Researcher: The target is an antibiotic biosynthesis monooxygenase from Burkholderiales: MSIKFIVAIISTSAQHAEDVERALERAVPEVRKESGCLQYDLHRDQTRPGRFVMIERWRDAEALKAHGEAAAFKALSEVLSTRATLDIADLAAVV

The starting design is a 90-residue minibinder: DDEDLPLEERARRARKRVKRLVKKMKKLKAEGDKLQAIATALNAVNVARKVLEGAAEILAEDPEDPEALRYREEFEKLQRRLLKQLKALQ

The predicted pose of the binder on its target:
Amino acid sequence: MSIKFIVAIISTSAQHAEDVERALERAVPEVRKESGCLQYDLHRDQTRPGRFVMIERWRDAEALKAHGEAAAFKALSEVLSTRATLDIADLAAVV
Amino acid sequence: DDEDLPLEERARRARKRVKRLVKKMKKLKAEGDKLQAIATALNAVNVARKVLEGAAEILAEDPEDPEALRYREEFEKLQRRLLKQLKALQ
Repeated sequence: MSIKFIVAIISTSAQHAEDVERALERAVPEVRKESGCLQYDLHRDQTRPGRFVMIERWRDAEALKAHGEAAAFKALSEVLSTRATLDIADLAAVV
Repeated sequence: DDEDLPLEERARRARKRVKRLVKKMKKLKAEGDKLQAIATALNAVNVARKVLEGAAEILAEDPEDPEALRYREEFEKLQRRLLKQLKALQ
């Protein structure tokens, strides 16, 4: 089918930023091992303290679904659950 | 912004927003969009957390403020319930 383009925005407070960043950092190598993962790159927003952006590409919708059910995302979501919000943009290319 | 509002009004708006987010989360789960359902549930927990932060600010200045204590208790219970729902999605 077609590649899934995802931007995930994680927003947290100063109190939780270190724990959240570490959890995101730990997730990256594990998520990159997932067979459908084409891109999983963590960024810190330089103008918004405590805001992180994951830029993602997945082989297809089935790969993205499998990621949402995988151990790495479950472990990440447990850390985020009392510390951060998660806003997911599921994108379609316009050009 | 909500942060400029009295805690009572912030709590009232938070209850309404959590209800909408839980409804959205259940719809996303039923549609098989587990990733978006989990993100929606996390955002609901954050709504509760923002009220708890407001109560904590009041309690830092007046640890026995009865309104802030009531909202802290209410929203701690709400947050625990939301965390159970989030765990059930996984």

Where do they meet?

Modeller: The site combines a helical region of the target, including F73, S77, L80 and S81, with a strand running from T85 to I88. The binder lays its second helix across both, with further contacts from its third helix and last residue. All the structures and binding effects here are computed predictions, not laboratory measurements. Each design is compared with the template, meaning the best design so far.

Researcher: Binder K34, on the second helix, rests against target E69. Does K34Y gain or lose affinity?

Modeller: Neither; predicted affinity is conserved, and the template stays. Tyrosine also rests against E69, and the backbone of binder Q90 adds a hydrogen bond to target K74. The positive charge at 34 appears dispensable.

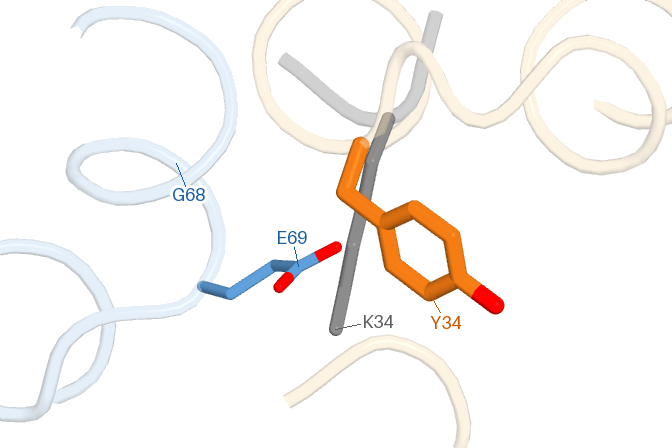
K34Y near target G68 and E69, with the old side chain in gray, the new one in orange and target residues in blue. Each close-up shows one of several predicted models, with close polar atoms joined by dashes; the text counts only contacts that most of the models share.

Researcher: Binder A39, on the same helix, sits against target L86 and I88. Does A39M improve, impair or maintain binding?

Modeller: It likely impairs binding severely. The prediction cannot place this binder confidently, so there are no new contacts to interpret. Alanine may sit too close to the strand to leave room for methionine.

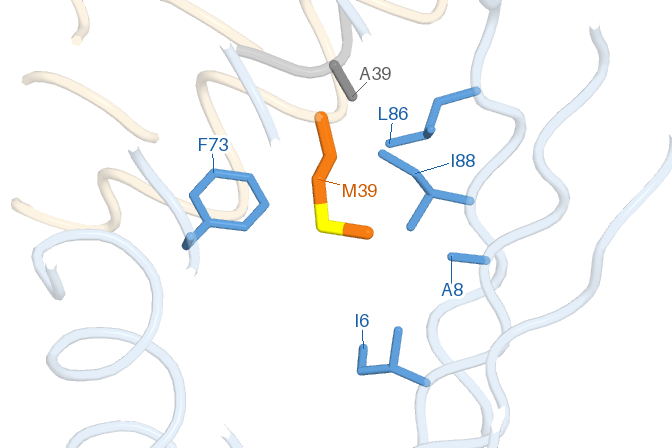
A39M with target I6, A8, F73, L86 and I88.

Researcher: How does A39V fare at that same contact with target L86 and I88?

Modeller: It is predicted to fare far worse, again without a reliable bound arrangement. Valine is shorter than methionine but branches next to the backbone, and even that bulk seems excessive. The template keeps alanine.

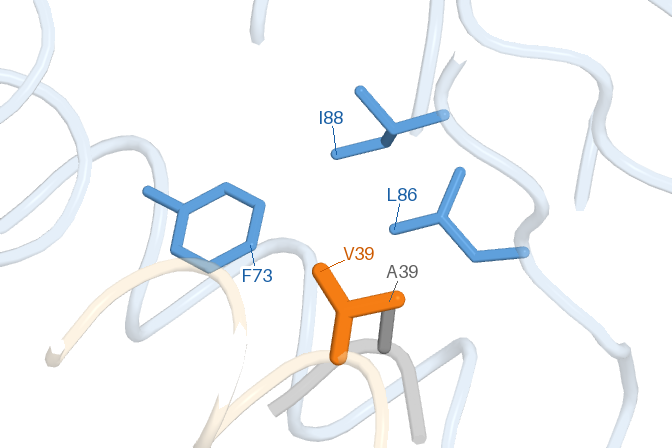
A39V with target F73, L86 and I88.

Researcher: The binder's own L86, on the third helix, touches target S81. Does L86F gain or lose affinity?

Modeller: It gains a great deal of predicted affinity and becomes the template. Phenylalanine lies against target S77 and E78 as well as S81. Its broad, flat ring probably covers this helical surface more fully than leucine can.

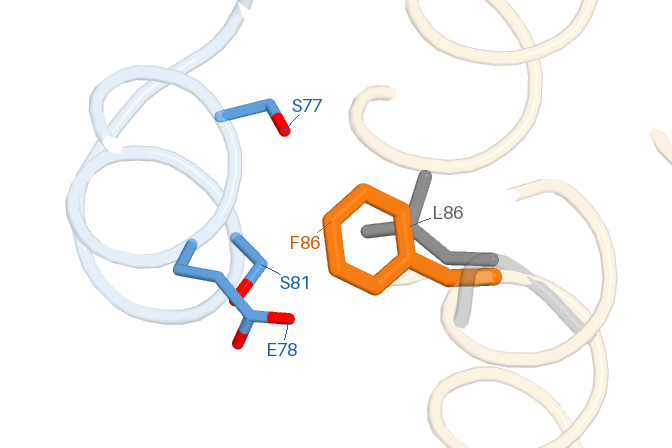
L86F with target S77, E78 and S81.

Researcher: Binder N46, on the second helix, contacts target T85. What is your estimate for N46V?

Modeller: It likely maintains binding and is not carried forward. Valine touches target A84 and T85, and binder Q90 gains a hydrogen bond to the backbone of target K74. Extra contacts do not always bring an advantage.

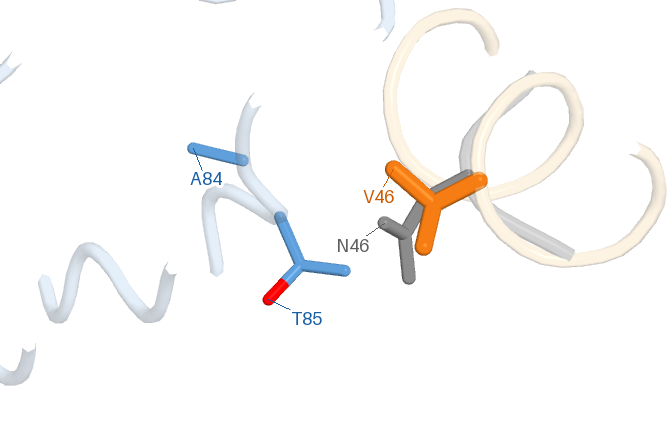
N46V with target A84 and T85.

Researcher: Binder L42, a turn earlier, nestles against target L80, S81 and L86. How does L42I fare?

Modeller: It fares better in the prediction and joins L86F in the template. Isoleucine contacts target S77, L80 and S81. Since the two side chains are equal in size and both hydrophobic, the benefit probably comes from shape.

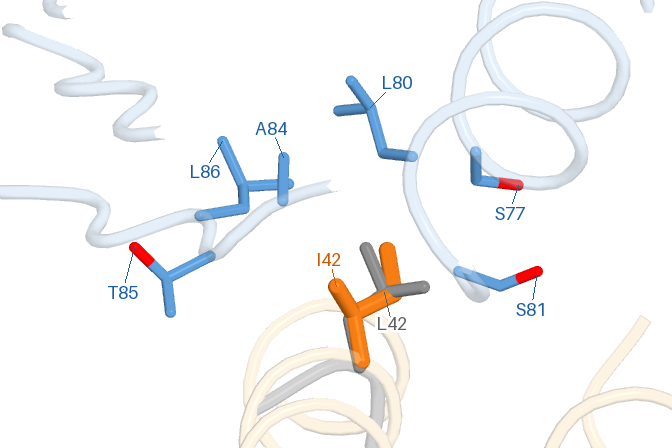
L42I with target S77, L80, S81 and A84 to L86.

Researcher: Back at binder A39, against target L86 and I88, does A39E gain or lose affinity?

Modeller: It loses predicted affinity. Glutamate keeps both contacts and hydrogen-bonds to the backbone of target I88, but binder Q36 loses its own hydrogen bond and packing there. The new negative charge also lies near target D87. Crowding could explain all three substitutions at 39, perhaps with repulsion contributing here.

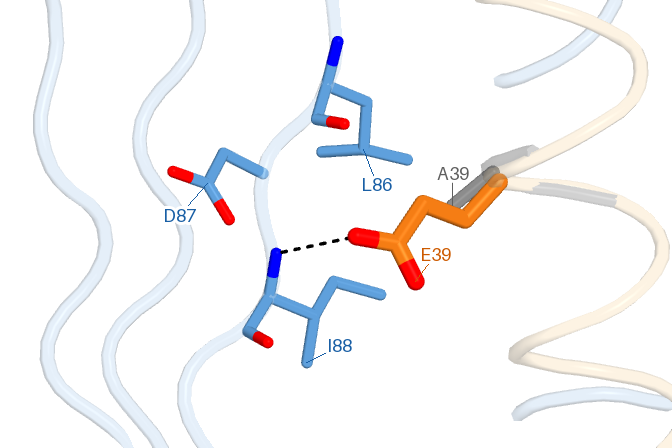
A39E with target L86, D87 and I88.

Researcher: Binder I38, on the second helix, leans on target F73. Does I38T improve, impair or maintain binding?

Modeller: It likely improves binding, and the template takes it on. Threonine still touches F73, while binder I42 gains contact with target T85 and binder R49 hydrogen-bonds to the backbone of target A84. The smaller side chain may let the helix settle more favorably farther along.

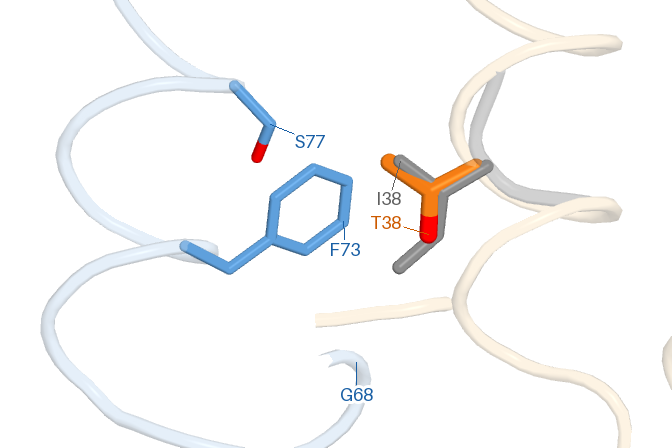
I38T with target G68, F73 and S77.

Researcher: Binder N43, on that helix too, touches target T85 and hydrogen-bonds to the target's D87 and L86 backbone. How does N43Y fare?

Modeller: It is expected to fare far worse. Tyrosine keeps the T85 contact but neither hydrogen bond, and binder R49 lets go of target T82 and R83. Asparagine's short amide can both donate and accept hydrogen bonds, and probably matches the strand in a way a large ring cannot.

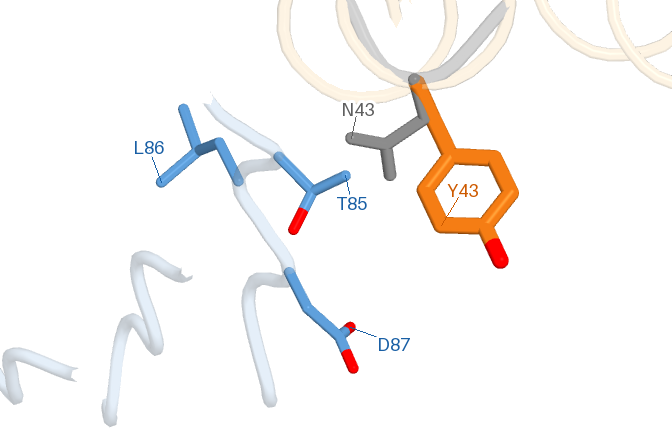
N43Y with target T85, L86 and D87.

Researcher: Binder L35, early in the second helix, now contacts target L64, G68, F73 and I88. Does L35I gain or lose affinity?

Modeller: Neither; modelled affinity is conserved, so leucine stays. Isoleucine keeps those contacts except I88. Binder K34 gains a salt bridge to target E69, while binder Q90 loses its hydrogen bond to target S77. These shifts may cancel out or simply matter little.

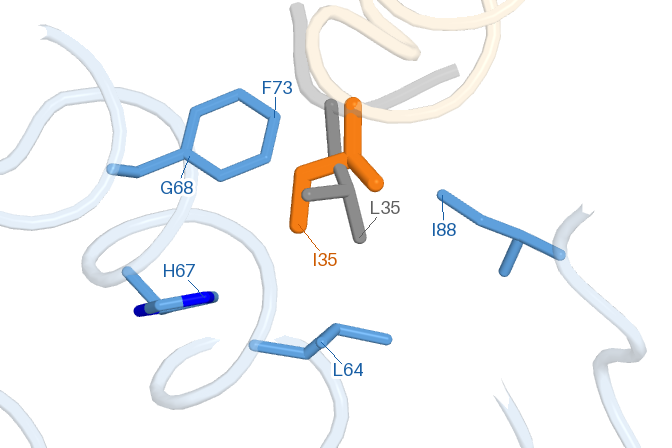
L35I with target L64, H67, G68, F73 and I88.

Researcher: Binder I42 now lies against target S77, L80, S81, T85 and L86. What do you expect from I42F?

Modeller: It likely impairs binding greatly. The ring retains all but T85, yet binder R49 loses its packing against target T82 and its bond to the target A84 backbone. Binder Q90 also loses its bond to target S77. An oversized residue here may push the surrounding interface out of position.

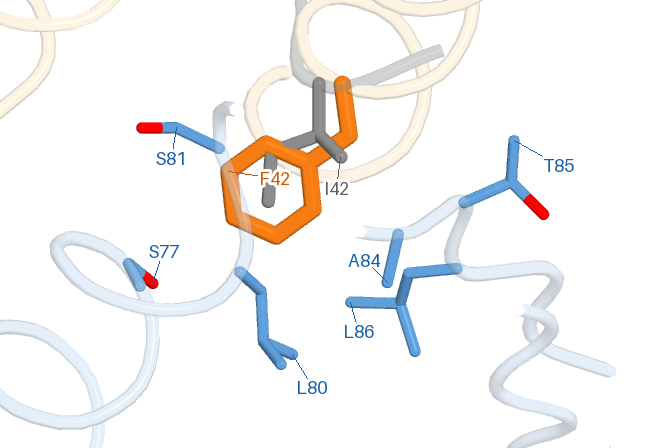
I42F with target S77, L80, S81 and A84 to L86.

Researcher: Binder F86 covers target S77, E78 and S81. How does F86K compare with the template?

Modeller: It fares worse in the prediction. Lysine touches and hydrogen-bonds to both serines but loses E78, and binder R49 gives up contacts with target T82, R83 and A84. Surface hydrogen bonds compete with water, so these probably cannot repay the loss of the ring's packing.

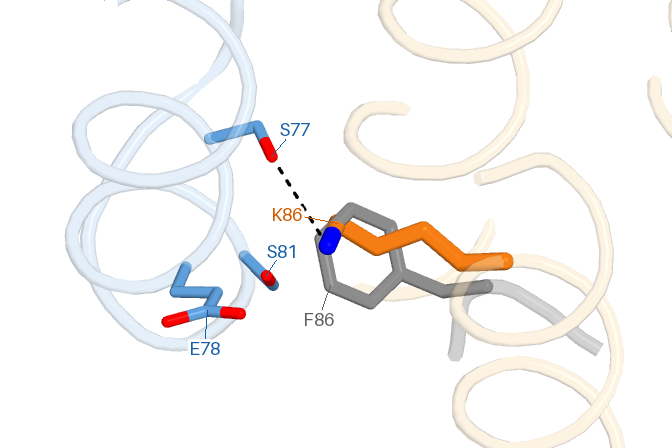
F86K with target S77, E78 and S81.

Researcher: N43V replaces the binder asparagine that touches target T85 and bonds to target L86 and D87. Is affinity gained or lost?

Modeller: Predicted affinity falls sharply. Valine only grazes T85 and L86, and binder R49 loses contacts with target T82 and A84. With both a small and a large replacement faring badly, the missing amide hydrogen bonds are the likely common cause.

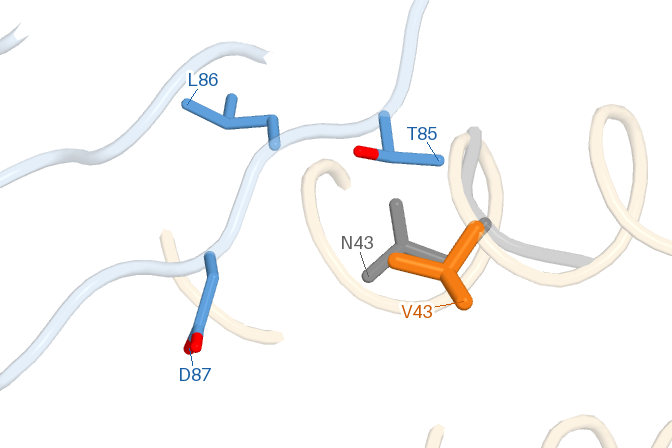
N43V with target T85, L86 and D87.

Researcher: Binder A60, at the far end of the second helix, has no consistent target contact. Does A60E improve, impair or maintain binding?

Modeller: It likely maintains binding, and the template is unchanged. Glutamate finds no lasting partner either, presumably because it is too far from the site.

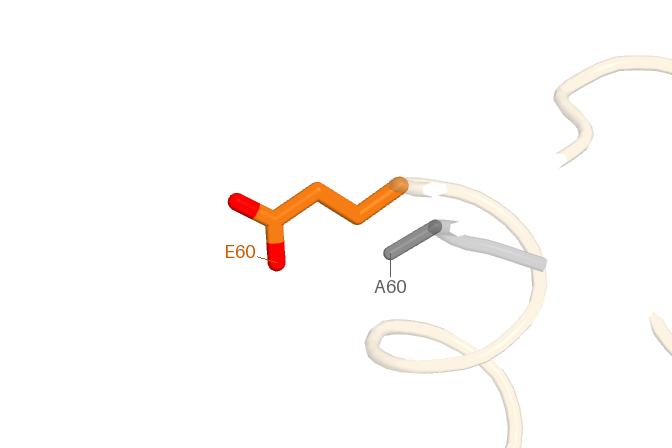
A60E, with no target residue near enough to be drawn.

Researcher: How does I42T fare, at the binder position that meets target S77, L80, S81, T85 and L86?

Modeller: It is predicted to fare worse. Threonine holds only L80 and S81. Binder N46 picks up target A84, but binder R49 loses contacts with target T82, R83 and A84. Threonine branches like isoleucine, so branching alone seems insufficient without the hydrophobic volume to fill this space.

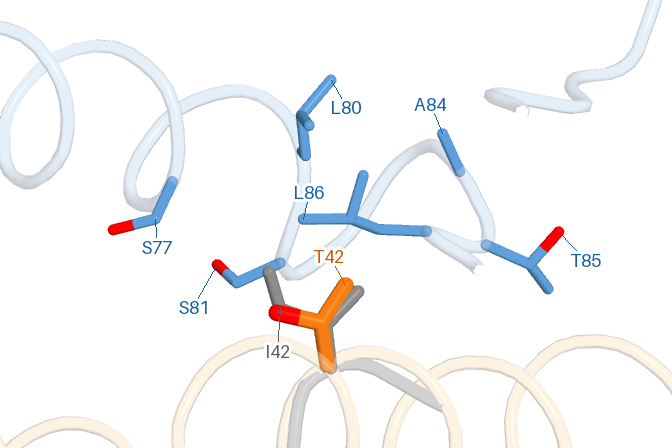
I42T with target S77, L80, S81 and A84 to L86.

Researcher: Binder K16, on the first helix, makes no persistent contact with the target. Does K16A gain or lose affinity?

Modeller: Neither; computed affinity is conserved, and lysine stays. Alanine does not engage the target either, which suggests this position contributes little to binding.

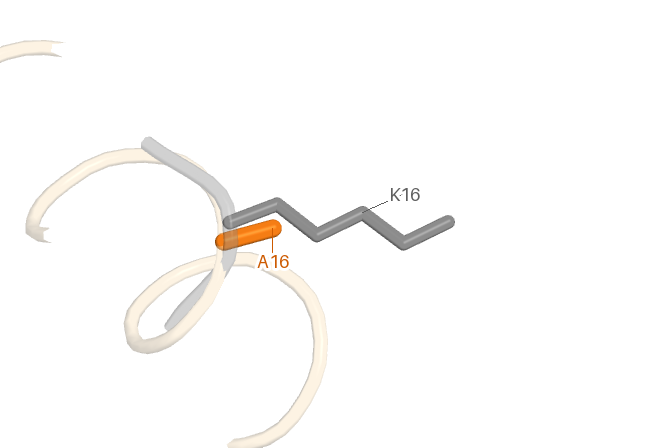
K16A, with no target residue close enough to show.

Researcher: What is your estimate for L35V, where the binder's leucine touches target L64, G68, F73 and I88?

Modeller: It likely maintains binding, leaving the template as it is. Valine touches only F73, and binder Q90 loses its hydrogen bond to target S77. The contacts do not explain why so little changes.

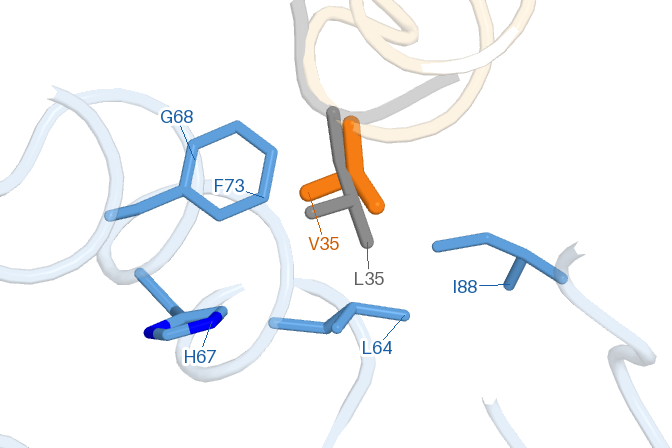
L35V with target L64, H67, G68, F73 and I88.

Researcher: Binder V45, on the second helix, just brushes target S81. How does V45I fare?

Modeller: It fares about equally in the prediction and is not adopted. Isoleucine makes fuller contact with S81, and binder R49 hydrogen-bonds to that residue's backbone, but binder L83 loses touch with target T82. The gains and the loss may balance.

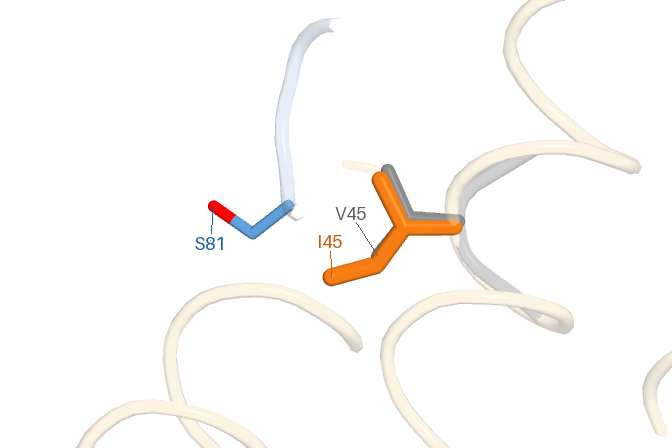
V45I with target S81.

Researcher: Which design ranks best overall?

Modeller: The one carrying I38T+L42I+L86F, which is predicted to bind far better than the start and has a confidently modelled interface. Its sequence is: DDEDLPLEERARRARKRVKRLVKKMKKLKAEGDKLQATATAINAVNVARKVLEGAAEILAEDPEDPEALRYREEFEKLQRRLLKQFKALQ

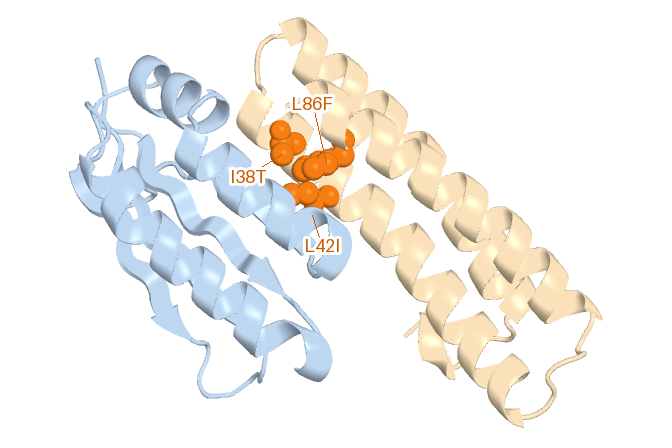
The whole complex, with the target in pale blue, the binder in pale orange and the side chains of I38T+L42I+L86F as orange spheres.

Researcher: What does this target want from a binder?

Modeller: Along the target's strand, the predictions favor a very small residue at binder position 39, alanine, against L86 and I88. Beside it they favor asparagine at 43, hydrogen-bonding to the target's D87 and L86 backbone. Where the target's helix meets its strand, they favor a medium-sized hydrophobic side chain at binder 42, with isoleucine ahead of leucine. On the helical side, they favor phenylalanine at binder 86 across target S77, E78 and S81, the largest single gain, and threonine over isoleucine at binder 38 beside target F73.

The predictions argue against enlarging binder 39, removing the amide at 43, putting a bulky ring or a small polar residue at 42, and trading the ring at 86 for lysine. Binder positions 34, 35, 45 and 46 tolerate the substitutions tried, as do 16 and 60 away from the site.